Q: How does a small helical binder cover a protein surface where hydrophobic side chains lie among charged groups and exposed backbone? The target here is a bacterial VapC family toxin from a type II toxin-antitoxin system.

Target sequence: MMILIDSNIIIYAASGKFPALVEWMAEQNLAVSAISVLEVLGYHKLHISEKKELENLFAQITVLYPGAEVFRLAIKLRQERRISIGDALIAATALNETIALATHNTVDFSWINGLEIIDPLKHEAH

Starting minibinder, 63 residues: MKKFTNKQKKKLMKIAEEFFFKAYQALFELEEELGEENKELYEKLKKEIEKLSQETFKFIFEN

Modelled complex:
């Protein structure tokens, strides 16, 4: 089963502070939106070694580009609540692919009907 | 030879998101106004816009 990860999950994985998250990610079939990749790689505080590690990670993950139906869903979401275009496109990508969204920011997406949300940081060591 | 920086790519991606969001809004509003006689031509236009948007996002991502 494919799971869409958001920008913050990628940042947390690259930080080295969340080994259980990295193990979880290695067990999953992951996808990422091109929007999320550029958000992370354009983050102004990335160290060069983190950037290289992230680029290698993205080479192993399916990158999705938003098409017409993703935009249709995103437009509908923005009509329902104030949500950024980026976040609407991420949620719409998960909806369009009929896959779960992995995010730590579950409150921002929980209002979206039909979207399965996973918080992989809740699986930290126990 | 000279690629965009990741900061430039982020800015370009935000511009593309806003641009294509508005383009698709207009396209889907037009869809609601069309009769059956226009549907084939509309689908061709939609396909061209989708191709352009997908190529644009991919170009920014890759360069």

A: It has to bury the nonpolar surface while leaving polar groups either a partner or access to water. This binder meets the site with two helices. All structures and outcomes here are computed, not measured, and real binding may differ.

Q: What does F28->Y/K58->R do to the binder?

A: The prediction is essentially unchanged, so the starting design remains the current lead. On helix 1, Y28 keeps the phenylalanine's contacts with target R72 and I75, and hydrogen bonds to the A68 backbone where F28 simply packs. On helix 2, R58 rests against target Y65, as lysine does.

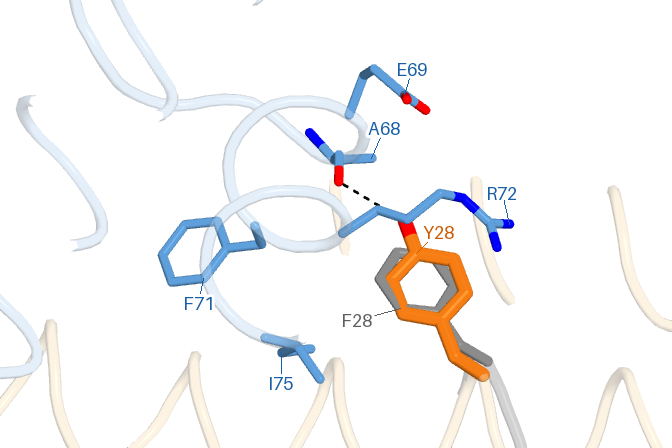
F28->Y, with the old side chain gray, the new one orange, and target residues including A68, R72 and I75 blue. Each close-up shows one of several predicted models, with close polar atoms joined by dashes; the discussion ignores those that don't recur across predictions.

Q: And E17->M/E50->D?

A: That is a predicted loss. M17 adds target I85 to its contacts with I35 and L89, but the shorter D50 gives up packing on target G67 and a hydrogen bond to the A68 backbone. Binder K46 also loses its salt bridge to target E69. Either substitution could be responsible.

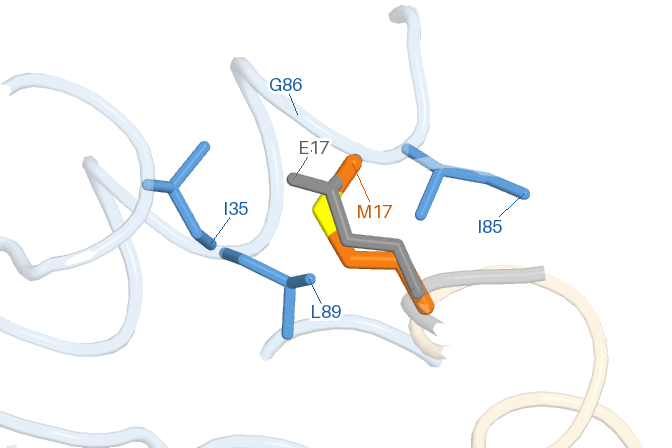
E17->M beside target I35, I85 and L89.

Q: What about Y24->W/F28->L?

A: The pair is predicted to destabilize the complex greatly. The original rings cover target A68, F71, R72 and I75, whereas this candidate cannot be placed reliably. Enlarging one side chain while shrinking its neighbor may spoil the fit.

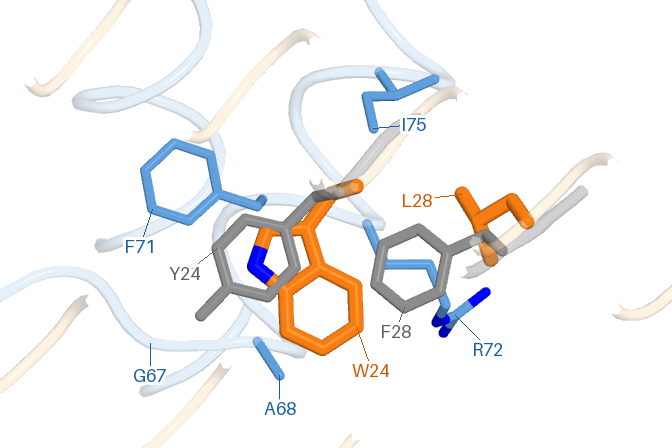
Y24->W/F28->L near target A68, F71, R72 and I75.

Q: How does the charge reversal K46->E fare?

A: It gives a predicted loss. Binder K46 pairs with target E69 but sits near the positive R72, while E46 pairs with R72 instead. That looks reasonable, and the contacts do not clearly explain the result, though binder F28 loses touch with target A68.

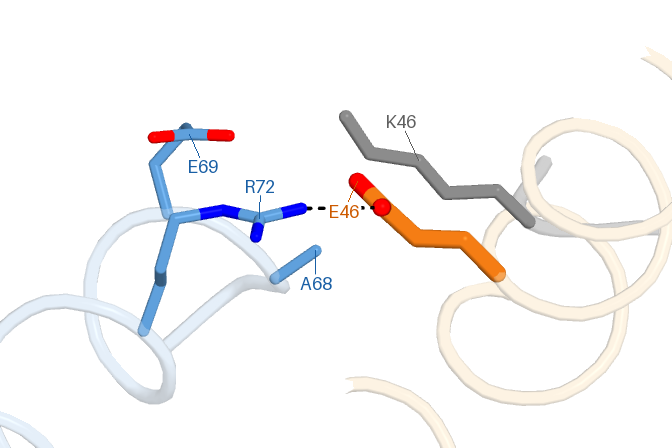
K46->E with target A68, E69 and R72.

Q: What happens with F21->Y?

A: A predicted gain makes this candidate the current lead. The ring stays against target F71, I75, R78 and I85, loses contact with A74, and gains a hydrogen bond to R78. Tyrosine probably suits this spot because it covers nonpolar surface while offering a hydroxyl to the arginine.

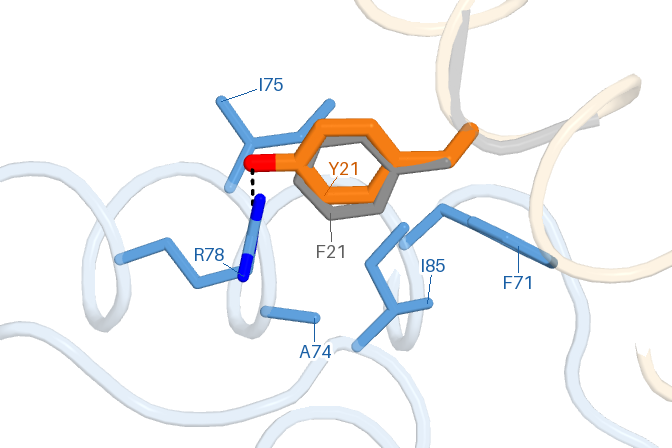
F21->Y among target F71, A74, I75, R78 and I85.

Q: With Y21 carried forward, what does Y24->F do?

A: Predicted stability is about the same, and the substitution is not kept. Either ring lies on target A68 and F71, so the hydroxyl seems dispensable. Elsewhere, binder S53 gains a hydrogen bond to the target P66 backbone, while binder K46 loses its salt bridge.

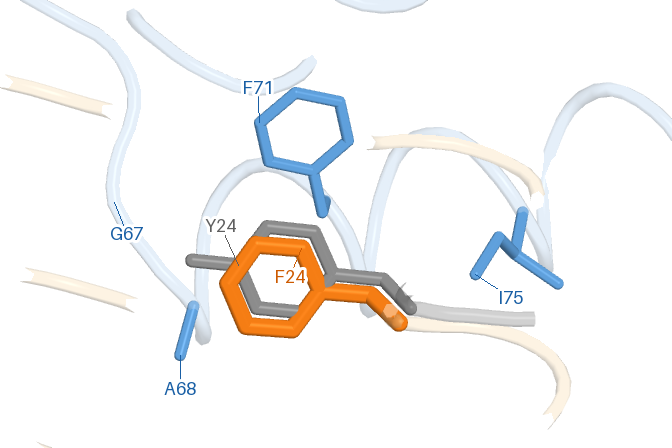
Y24->F beside target G67, A68 and F71.

Q: And E31->Q?

A: The predicted loss is large. Binder E31 forms a salt bridge with target R72, while Q31 finds no lasting partner and the binder shifts. Since the two side chains are similar in size, the charge probably helps hold helix 1 in place.

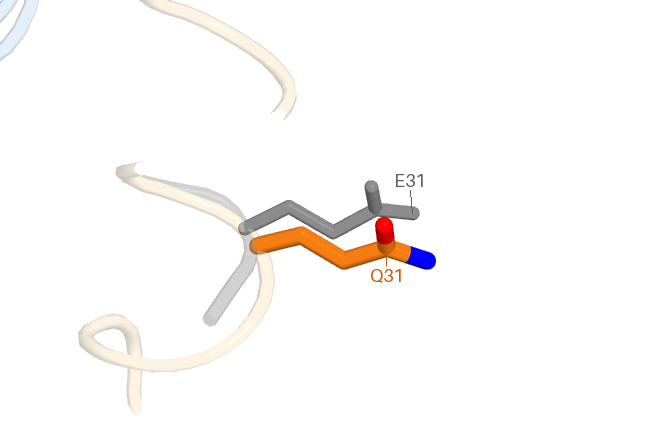
E31->Q, with the current lead superimposed on the candidate.

Q: What comes of Y21->D/F28->W?

A: It is predicted to destabilize the complex severely, and no dependable arrangement emerges. Aspartate removes the ring lying on target F71, I75 and I85, and tryptophan may crowd target R72 and I75. Their effects cannot be separated.

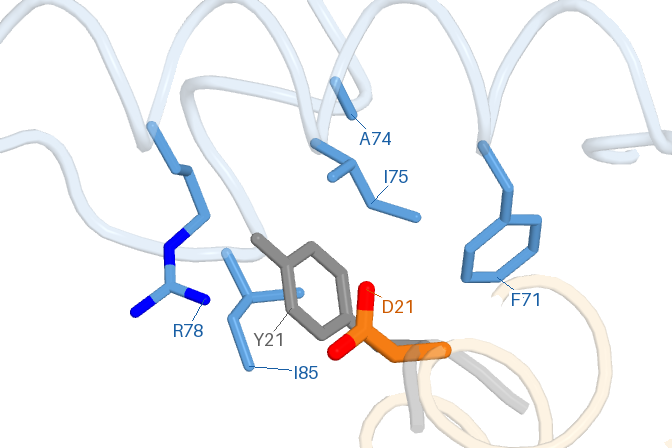
Y21->D with target F71, I75, R78 and I85.

Q: How about Y21->R/E50->I?

A: This is another large predicted loss. The binder sits differently, with neither new residue steadily touching the target. Arginine might be repelled by target R78, and an isoleucine side chain cannot replace the glutamate's hydrogen bond to target A68.

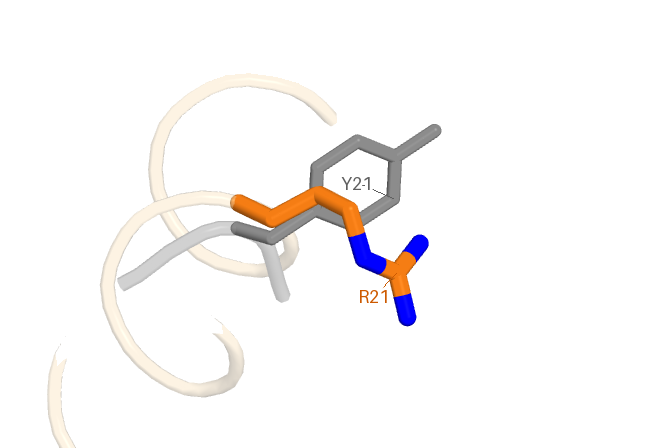
Y21->R, shown with the two binders overlaid.

Q: What does F61->D/E62->Q do at the end of helix 2?

A: Predicted stability falls sharply. Binder F61 fills a patch made by target A34, V37, L38, V63 and Y65, while E62 only grazes Y65. The candidate adopts another orientation, with both positions disengaged. The cost of burying aspartate in that hydrophobic patch is a plausible cause.

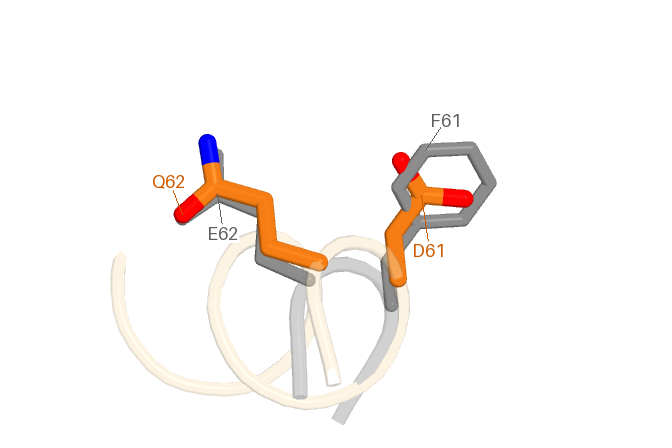
F61->D/E62->Q, with the current lead aligned to the candidate.

Q: And I60->L?

A: It is predicted to destabilize the complex. Both isomers merely brush target L38, but binder F61 loses its contact with L38, and binder Q54 its contact with target Y65. The altered branching may act indirectly, through neighboring residues.

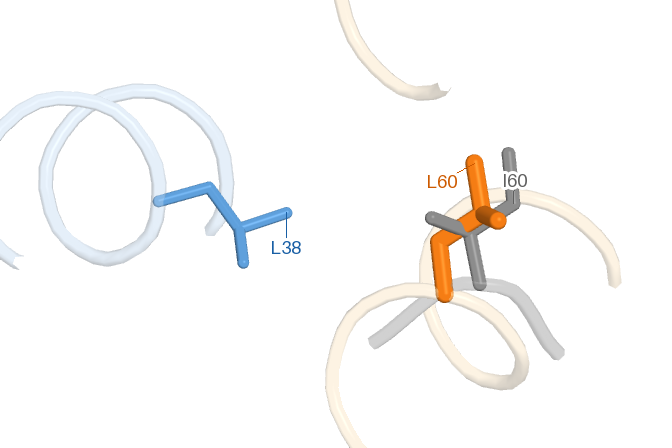
I60->L next to target L38.

Q: What follows from K14->R/F28->K?

A: A large predicted loss follows, along with a different placement of the binder. Position 14 has no persistent contact before or after, while K28 loses the ring's packing on target R72 and I75. A positive charge facing R72 is the likelier culprit, although it is not isolated here.

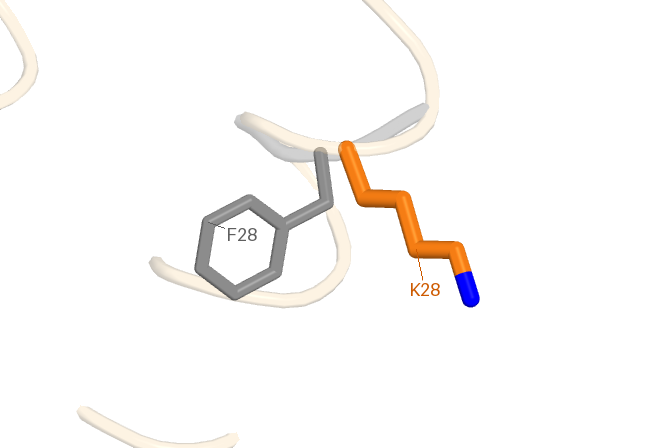
F28->K, with the two binders superimposed.

Q: How does Y24->I/F61->I compare?

A: It is predicted to be strongly destabilizing. I24 still touches target A68 and F71 and adds I75, while I61 keeps its patch except for target V63. However, binder F28 leaves target I75, and binder E50 loses its hydrogen bond to target A68. Beta-branched side chains may fit these helices poorly, but the contacts only partly explain so large an effect.

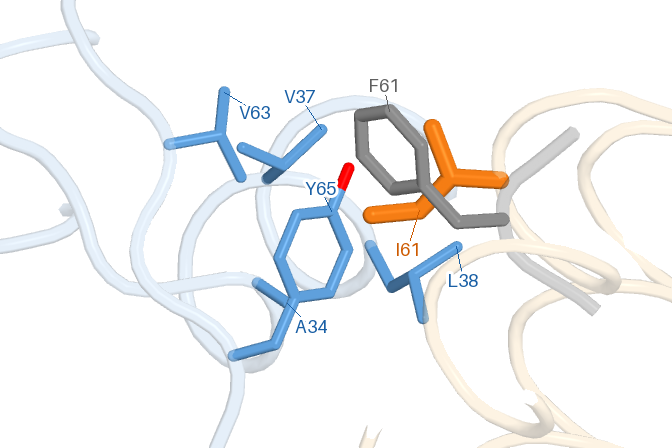
F61->I among target A34, V37, L38, V63 and Y65.

Q: What about Y24->F/E50->D?

A: The pair is predicted to stabilize the complex, and it joins Y21 in the current lead. F24 adds target G67 to its contacts with A68 and F71, while D50 leaves G67 but keeps the hydrogen bond to the A68 backbone. Binder F28 regains target A68, and binder S53 bonds to the target P66 backbone.

Y24->F alone is neutral, so D50 makes the difference in this setting. Yet alongside M17 it lacks that hydrogen bond and is part of a predicted loss, which suggests that its value depends on the surrounding residues.

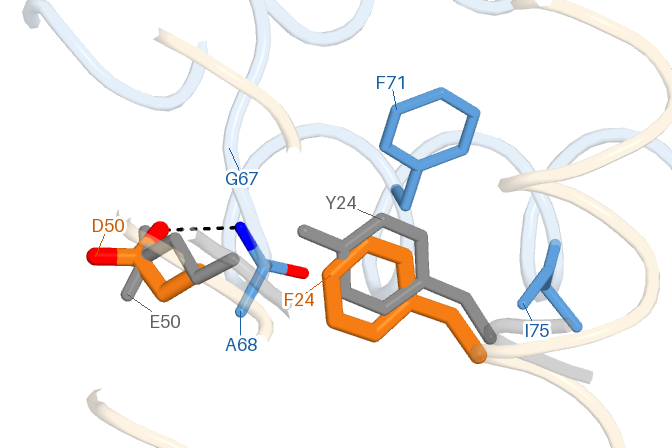
Y24->F/E50->D beside target G67, A68, F71 and I75.

Q: From there, what does Q25->D/F61->V do?

A: It makes little predicted difference, so the current lead stays. D25 settles against target I75, which glutamine hardly reaches. V61 loses target V63 but keeps the rest of the patch, and binder F57 and I60 pick up target I35 and L38, respectively. Those contacts may compensate for the smaller side chain.

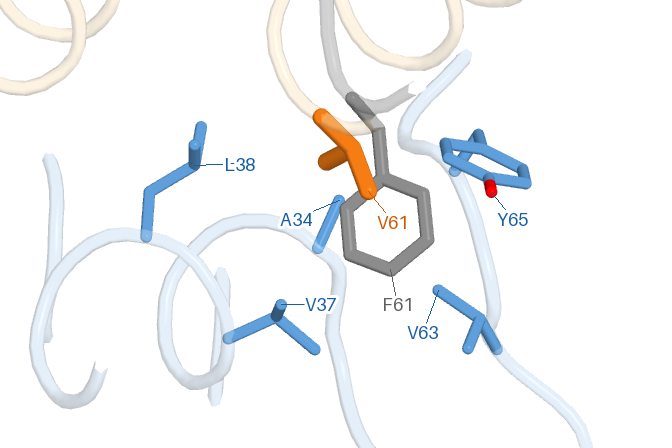
F61->V with target A34, V37, L38, V63 and Y65.

Q: And N6->D?

A: The prediction stays level, and N6 is retained. Aspartate keeps the contact with target L41 and adds a salt bridge to target K51. Near the end of the helix, that pairing may only repay the cost of displacing water.

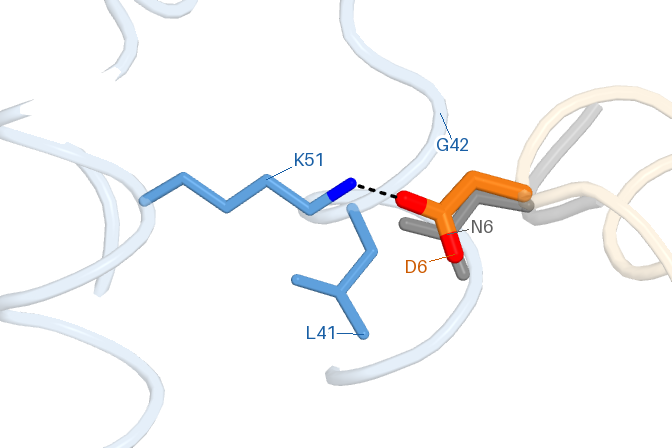
N6->D near target L41, G42 and K51.

Q: What does Q54->K change?

A: There is no appreciable predicted gain or loss, so it is not adopted. Lysine lies along target Y65 and G67 just as glutamine does. A salt bridge appears between binder K14 and target E39, without evident benefit.

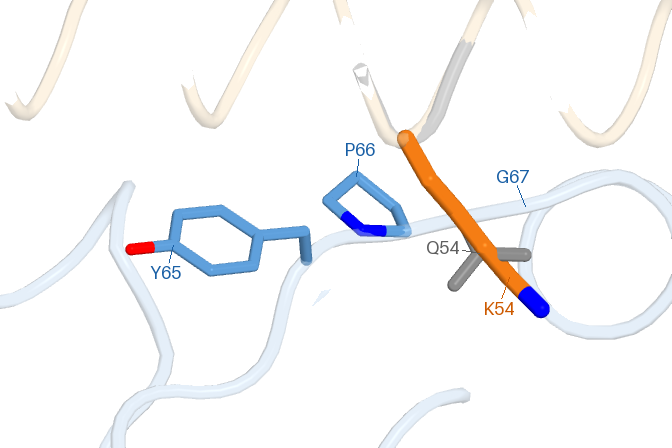
Q54->K beside target Y65, P66 and G67.

Q: Which design comes out best overall?

A: The one carrying F21->Y/Y24->F/E50->D, which is a large predicted gain over the start and has a confidently modelled interface.

Its sequence: MKKFTNKQKKKLMKIAEEFFYKAFQALFELEEELGEENKELYEKLKKEIDKLSQETFKFIFEN

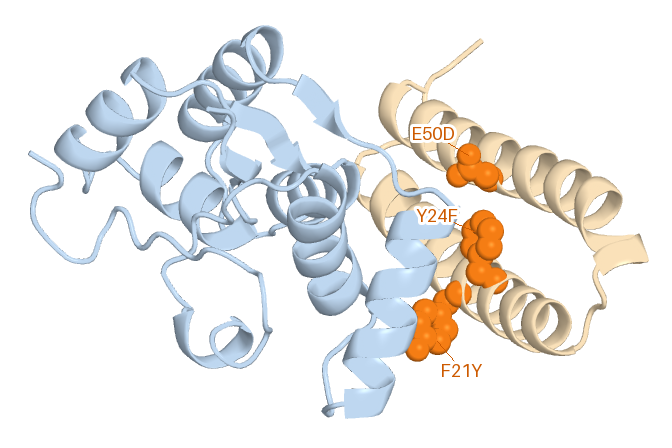
The whole final complex, with the target pale blue, the binder pale orange and the side chains from F21->Y/Y24->F/E50->D as orange spheres.

Q: So what does this target want from a binder?

A: On helix 1, the predictions favor an aromatic face of F20, Y21, F24 and F28 over the surface around target F71 and I75. Polar partners flank it, with binder Y21 hydrogen bonding to target R78 and a negative charge at 31 meeting target R72.

On helix 2, they favor short polar side chains, D50 in the company of F24 along with S53, bonding to the target backbone at A68 and P66. Binder F57 and F61 cover the surface around target Y65. Position 61 appears to need a hydrophobic side chain but not always a ring, since valine is tolerated in one pairing while isoleucine fares badly in another.

The predictions argue against neutralizing binder E31, reversing the charge of K46 or putting leucine at 60. Candidates that lose a ring at 21, 24 or 28, or place a charge at 21, 28 or 61, all show large predicted losses, though each carries two substitutions. Extra salt bridges at the edge of the interface bring no predicted gain.